Engineer: The target is a sensor of an ECF-type sigma factor from Bacteroidota, with this sequence: MRKLILLVGMVMFATATFAQSDTDYLEYSRSVLKAEKKAMVSEALMLNDSLGKIFWPLYNEFNEKLYAIESKNYEVILDYAANYEKMTDEKAEELWKAYHAAELERLKLMGTYFNKFKKALSAGTAVKYMQIENKIDVMIDASVALEIPLVEVKK

The starting design is a 69-residue minibinder: MLTELEKKIEKRKKRREKLKEDMEKAVEEYAEEGGDPTETIILSSAVNIFYDFFNFFASVFDRKELANQ

This is the structural model for those sequences.
């Protein structure tokens, strides 16, 4: 399991050098992250076969919906970058509202699926899984925060 | 000038690589100090995720800066 995580990470580095556009690179990085997260969750939860047969279908359902919501946030970030040098008050407000709405949608989805994981497995397992999701989310948010400059509106 | 901006971008890239190396070293120290093996795997994966997305977002803004000079 540990070697699979390292191998996936190495593949990300090698294949990232072939990306042709921002969208292609992002899409590839997200697909590798999807595989890497699944391996990390499997290693951390250590579910037996019976519990795994309950967990993984629910995990896939949740993550499919989560991926769609997160796509909205990445689109906001790319649109911000595209408009940064000519930013207006109206565009800045638009981008923030879109980001805010997607974040509300994500938190609602997480709350809904926490209850589903709890009911299907246990509160302890549901919390542990949500903690893993948060660890990943914080790292991606940190990468955004370090690179995304504060808005400066042009007059 | 295009060459000067390209030098700045390369310097930023090296700084990001150094940050990853420092984070990896911190994870190794955690493990050597008796850190939980499962948590060590999670931390190592988190560093890789952080660096990959950090690199991606940085490259997006670097390319926009180059296009606007």
């Amino acid at each position: 399991m540990r070697k699979l995580i390292l191998l996936v990470g190495m593949v990300m580095f090698a294949t990232a050098t072939f990306a042709q556009s921002d969208t292609d690179y992002l899409e590839y990085s997200r697909s590798v992250l999807k595989a890497e997260k699944k391996a990390m969750v499997s290693e951390a939860l250590m579910l037996n076969d019976s519990l795994g047969k309950i967990f993984w279908p629910l995990y896939n359902e949740f993550n499919e919906k989560l991926y769609a919501i997160e796509s909205k946030n990445y689109e906001v970030i790319l649109d911000y970058a595209a408009n940064y040098e000519k930013m207006t008050d109206e565009k800045a407000e638009e981008l923030w509202k879109a980001y805010h709405a997607a974040e509300l949608e994500r938190l609602k989805l997480m709350g809904t699926y926490f209850n589903k994981f709890k009911k299907a497995l246990s509160a302890g397992t549901a919390v542990k899984y949500m903690q893993i999701e948060n660890k990943i989310d914080v790292m991606i948010d940190a990468s955004v925060a370090l690179e995304i400059p504060l808005v400066e509106v042009k007059k | 000038m295009l060459t000067e901006l390209e030098k700045k971008i390369e310097k930023r890239k090296k700084r990001r690589e150094k940050l990853k190396e420092d984070m990896e070293k911190a994870v190794e120290e955690y493990a050597e100090e008796g850190g939980d093996p499962t948590e060590t795997i999670i931390l190592s994966s988190a560093v890789n995720i952080f660096y990959d997305f950090f690199n991606f977002f940085a490259s997006v803004f670097d390319r926009k800066e180059l296009a606007n000079q």

How does it sit?

Analyst: All structures and binding outcomes here are computed predictions, not measurements. The binder lays its second helix across a mostly helical site. Its I49, F50, F53, F57 and F61 meet a largely hydrophobic surface that includes target L33, Y74, Y80, M139 and I140, while its R63 forms a salt bridge with target D22. Each variant is compared with the template, meaning the best design so far.

Engineer: How should K64A rank against the template?

Analyst: About level in predicted binding, so the template stays. Binder K64, late in helix 2, rests against target A81 and A82, whereas alanine only grazes A81. The lysine's length and charge seem to add little.

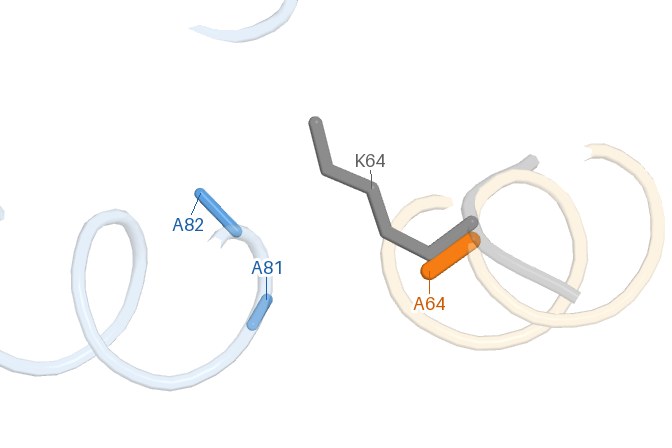
K64A beside target A81 and A82, with the old side chain gray, the new one orange and target residues blue. The close-ups each come from a single predicted structure, whose polar contacts are dashed; the description keeps to bonds found in a majority of the models.

Engineer: With F54Q, does the binder become less sticky?

Analyst: No, it is predicted to be stickier, and F54Q enters the template. The phenylalanine lies against target S143, L146 and E147. Glutamine gives up L146, keeps the others and adds a hydrogen bond to E147. An amide plausibly suits these polar neighbors better than a hydrophobic ring does.

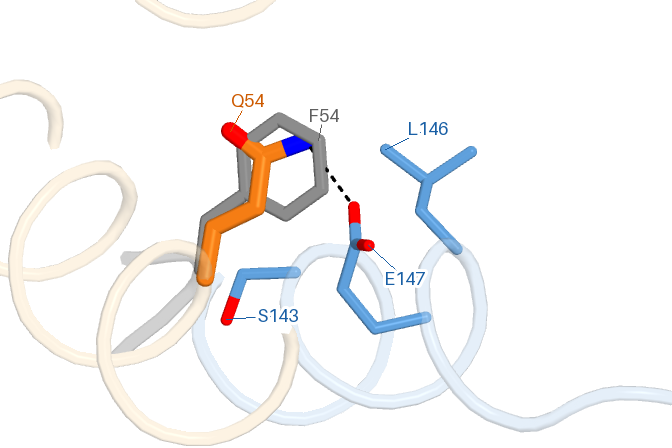
F54Q with target S143, L146 and E147.

Engineer: Is I42W an upgrade?

Analyst: More of a sidegrade in the predictions, so I42 stays. Tryptophan keeps the contact with target M40 and also reaches I136. However, binder E39 loses its salt bridge to target K135, and binder T38 and S45 lose packing, which may cancel the gain.

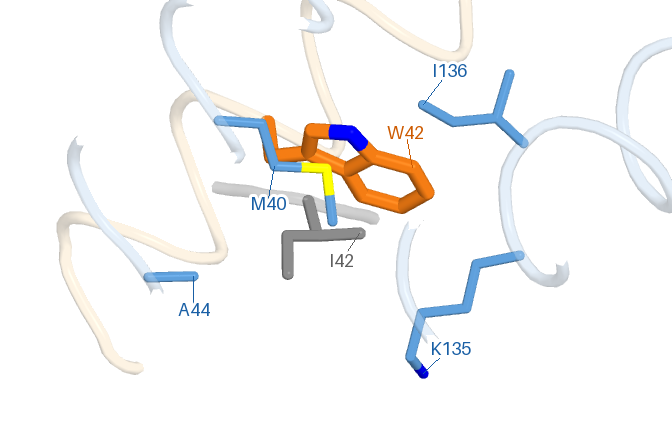
I42W with target M40, A44, K135 and I136.

Engineer: What's the effect of E39R+R63L on binding?

Analyst: Negative, and strongly so in the predictions, leaving the template unchanged. Binder E39 and R63 pair with target K135 and D22 near opposite ends of helix 2. Neither replacement holds a steady contact, and the binder shifts. Losing the salt bridges is a likely cause, though the substitutions can't be judged separately.

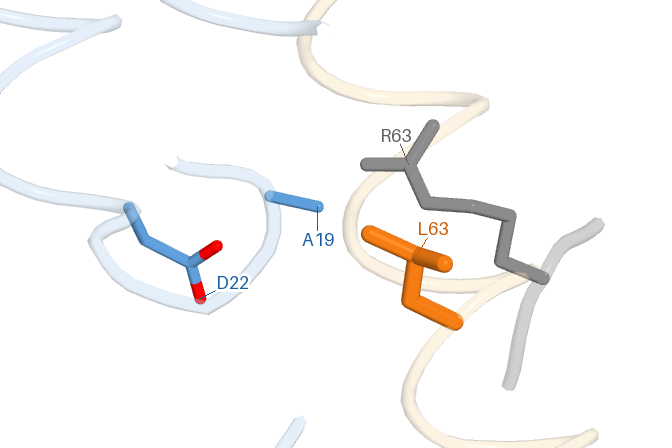
R63L with target A19 and D22.

Engineer: Where does R16H+V60N rank against the template?

Analyst: Far below it in predicted binding, so both are dropped. Binder R16, in helix 1, only brushes target E147, while binder V60 sits against target L78. The variant has no reliable placement, so its contacts are unknown. A polar asparagine facing leucine could be costly, but R16H may contribute too.

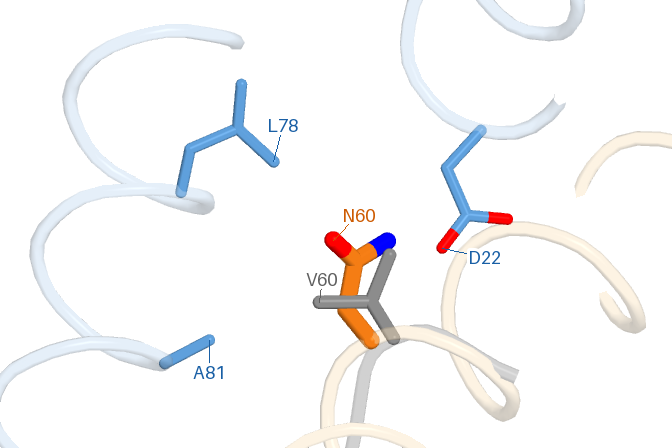
V60N with target D22, L78 and A81.

Engineer: Does Q54K make the binder less sticky?

Analyst: Yes, it is predicted to be far less sticky, and Q54 remains. Lysine still touches target S143 and E147, and replaces the hydrogen bond to E147 with a salt bridge. That looks favorable, so the contacts don't explain the drop. Pairing opposite charges is no guarantee of improvement.

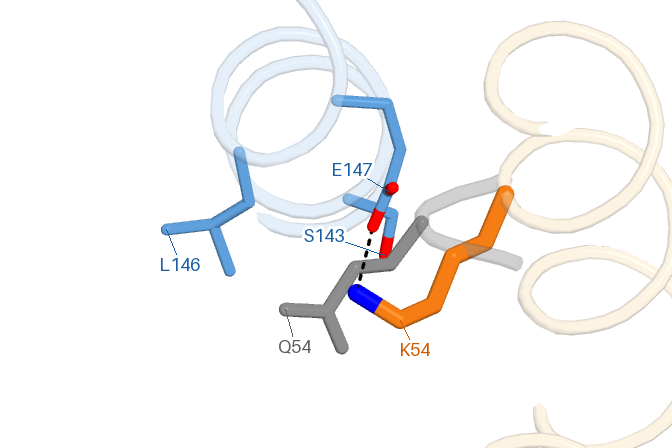
Q54K with target S143, L146 and E147.

Engineer: Does S45V count as an upgrade?

Analyst: No, a predicted sidegrade, so the template keeps serine. Either side chain at this helix 2 position lies against target M40. Making that contact more hydrophobic brings no evident benefit.

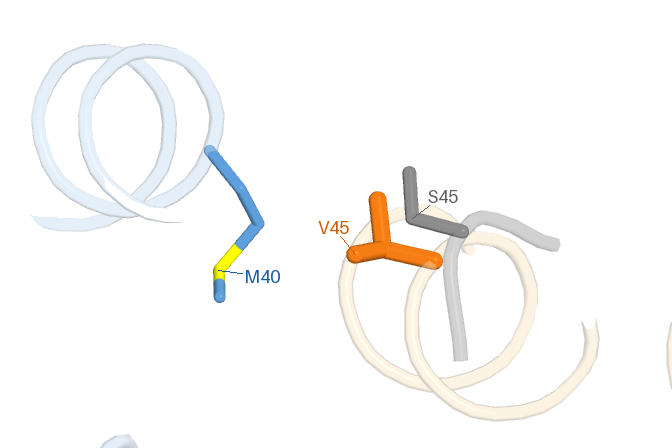
S45V with target M40.

Engineer: What does I49E+F50L do to binding?

Analyst: Negative, by a large predicted margin, and neither is kept. In the middle of helix 2, binder I49 meets target L33 and I140, and binder F50 covers target M139, A142, S143 and L146. The variant can't be placed with confidence. Burying a carboxylate among hydrophobic residues is usually costly, and leucine offers less surface than phenylalanine, so either substitution or both could be responsible.

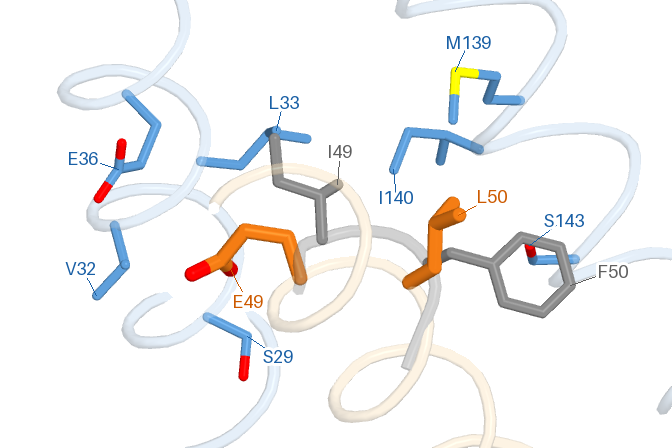
I49E+F50L with target S29, V32, L33, E36, M139, I140 and S143.

Engineer: How should F57G be ranked?

Analyst: Below the template in predicted binding, so F57 stays. Its ring nestles against target Y74, I77 and V144, while glycine merely skims target E147. Removing the side chain probably leaves that hydrophobic patch unfilled, and glycine also tends to destabilize helices.

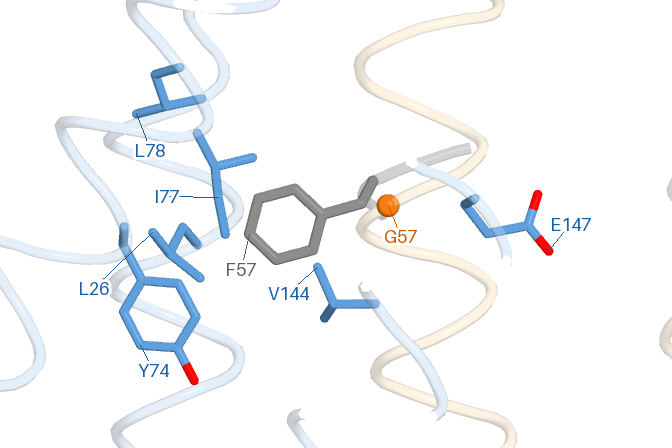
F57G with target L26, Y74, I77, L78, V144 and E147.

Engineer: With K64V, is the binder less sticky?

Analyst: No, it is modelled as stickier, and K64V joins the template. Lysine contacts target A81, whereas valine also engages target Y84 and E85. Since alanine makes little difference here, removing the charge is probably not enough. The gain more likely comes from the packing of a compact, branched side chain.

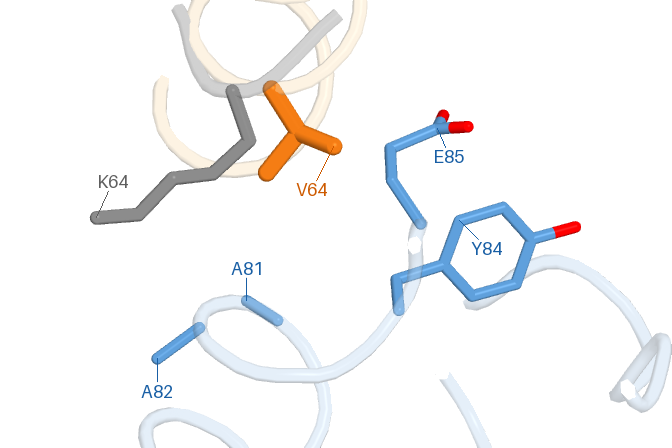
K64V with target A81, A82, Y84 and E85.

Engineer: Is A46W an upgrade?

Analyst: No, a large predicted downgrade, and it is set aside. Binder A46 sits against target M139. Tryptophan instead contacts target L33, E36, K37, M40 and I136. Meanwhile binder T38 and I42 lose their packing on target A44 and M40, and the salt bridge from binder E39 to target K135 breaks. The bulky ring seems to gain its contacts by displacing the early part of helix 2.

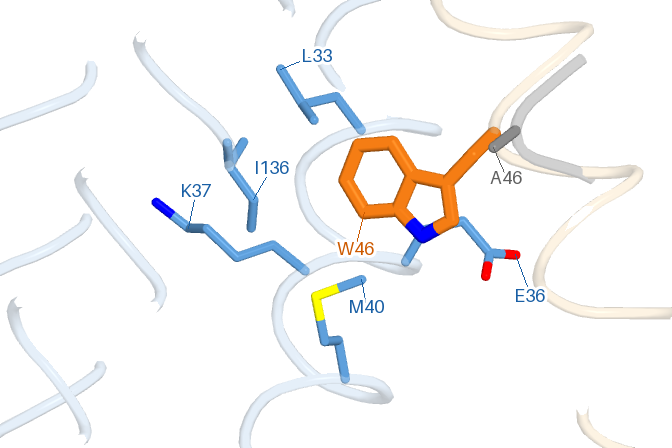
A46W, with the old binder laid onto the new pose, beside target L33, E36, K37, M40 and I136.

Engineer: What's the effect of V47T+A58Y?

Analyst: Negative, with far weaker predicted binding, so the template stands. On helix 2, V47 hardly reaches target M139, and A58 lies against target E147. No dependable binding position emerges for the variant. Tyrosine might crowd a spot where alanine fits, but its effect can't be separated from that of the more polar threonine.

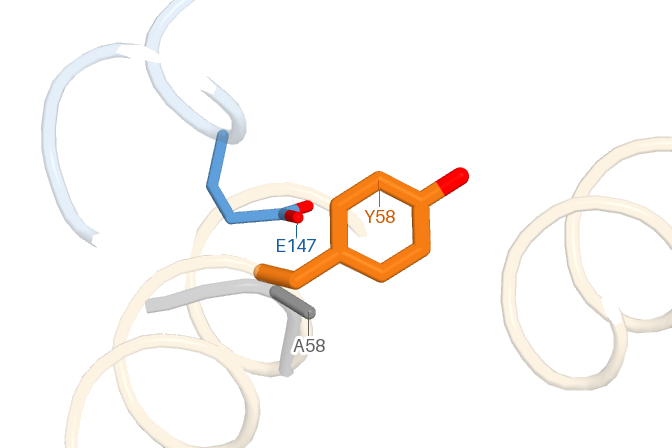
A58Y with target E147.

Engineer: How does F53L+N68Y rank against the template?

Analyst: Below it in the predictions, so neither carries forward. At binder position 53, leucine keeps target L33 and I140 but loses the ring's contact with Y74. Near the binder's end, tyrosine still touches target E85 but lacks the asparagine's hydrogen bond, and binder V64 loses E85 as well. Losses at either site could account for the decline.

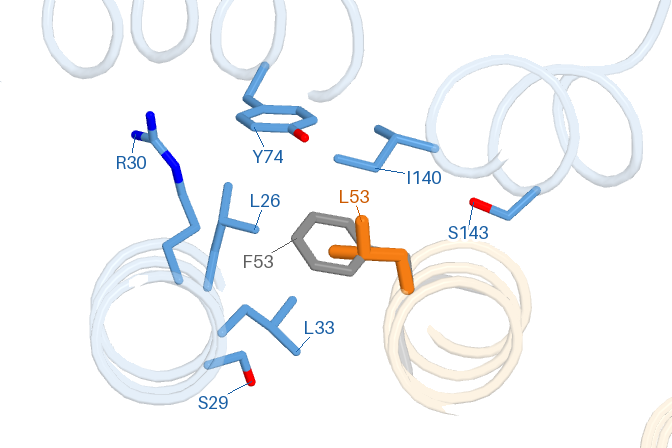
F53L with target L26, S29, R30, L33, Y74, I140 and S143.

Engineer: Does A46L+R63K leave the binder less sticky?

Analyst: No, it is expected to be stickier, and both enter the template. Binder L46 keeps target M139 and extends to K135 and I136. Binder K63 preserves the salt bridge to target D22 and adds packing against F18. The gain comes even though binder E39 loses its salt bridge and binder D52 approaches the like-charged target E36. Leucine may fill space that alanine leaves open and tryptophan overfills, but neither substitution can take the credit alone.

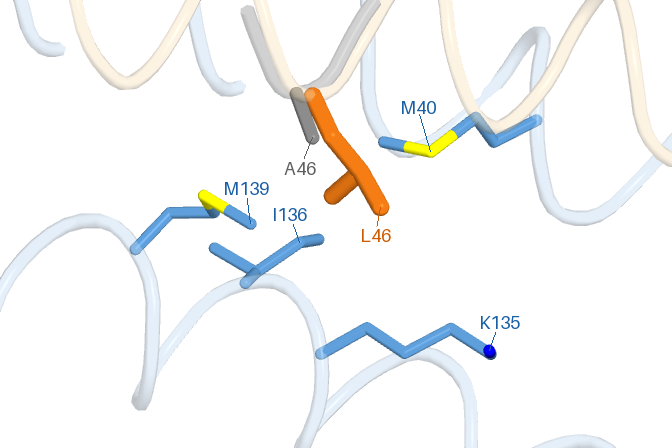
A46L with target M40, K135, I136 and M139.

Engineer: Would I41F be an upgrade?

Analyst: Yes, a predicted upgrade, and it becomes the template. Early in helix 2, isoleucine contacts only target E43, while phenylalanine spreads across target A39, M40 and E43. That broader cover seems to outweigh binder I42 slipping off target M40 and binder N68 losing its hydrogen bond.

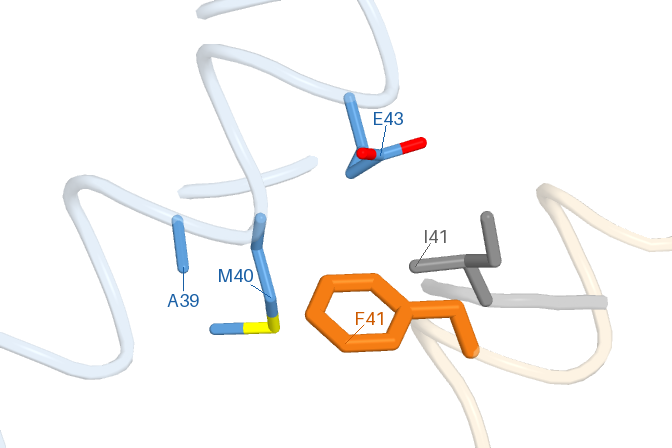
I41F with target A39, M40 and E43.

Engineer: How does I42V affect binding?

Analyst: Neutral, as predicted, so I42 is retained. In this template, isoleucine and valine alike make only glancing contact with target M40, A44 and K135. Trimming such a peripheral side chain apparently costs little.

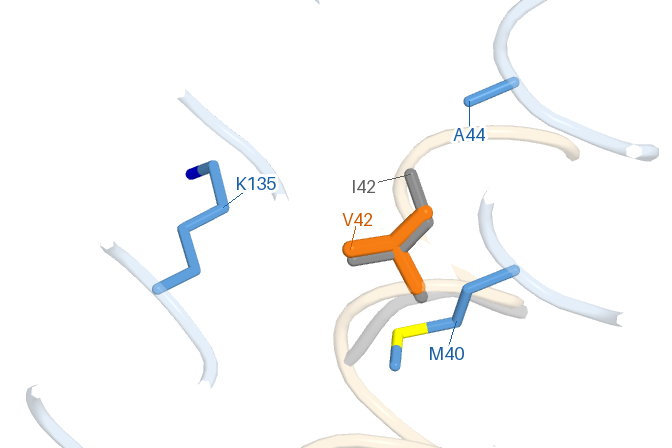
I42V with target M40, A44 and K135.

Engineer: Which design ranks best overall?

Analyst: The one carrying I41F+A46L+F54Q+R63K+K64V. Its predicted binding is far better than the starting design's, and its interface is modelled with confidence. Its sequence is: MLTELEKKIEKRKKRREKLKEDMEKAVEEYAEEGGDPTETFILSSLVNIFYDFQNFFASVFDKVELANQ

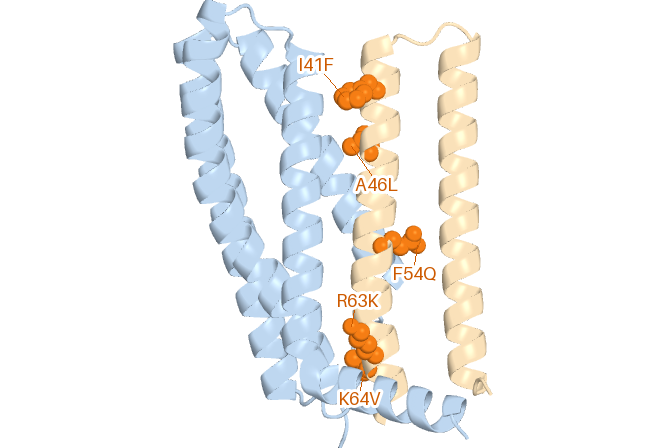
The whole final complex, with the target pale blue, the binder pale orange and side chains that differ from the start as orange spheres.

Engineer: What does this target want from a binder?

Analyst: The predictions favor a helix with a long hydrophobic face. Binder I49, F50, F53 and F57 form its center, over target L33, Y74, I77, M139 and I140, and binder F56, V60 and F61 extend it. Around that core they favor an aromatic ring at binder position 41, a neutral hydrogen-bonding amide at 54 facing target E147, and a compact branched side chain at 64. Leucine at 46 and lysine at 63, the latter paired with target D22, are favored together. Positions 42 and 45 tolerate the substitutions tried without benefiting.

They argue against stripping the ring from binder position 57, placing lysine at 54 or putting tryptophan at 46. Paired substitutions also warn, less specifically, against adding charge or polarity to the hydrophobic face, shrinking its aromatic residues, enlarging position 58 or removing the salt bridges at both ends at once.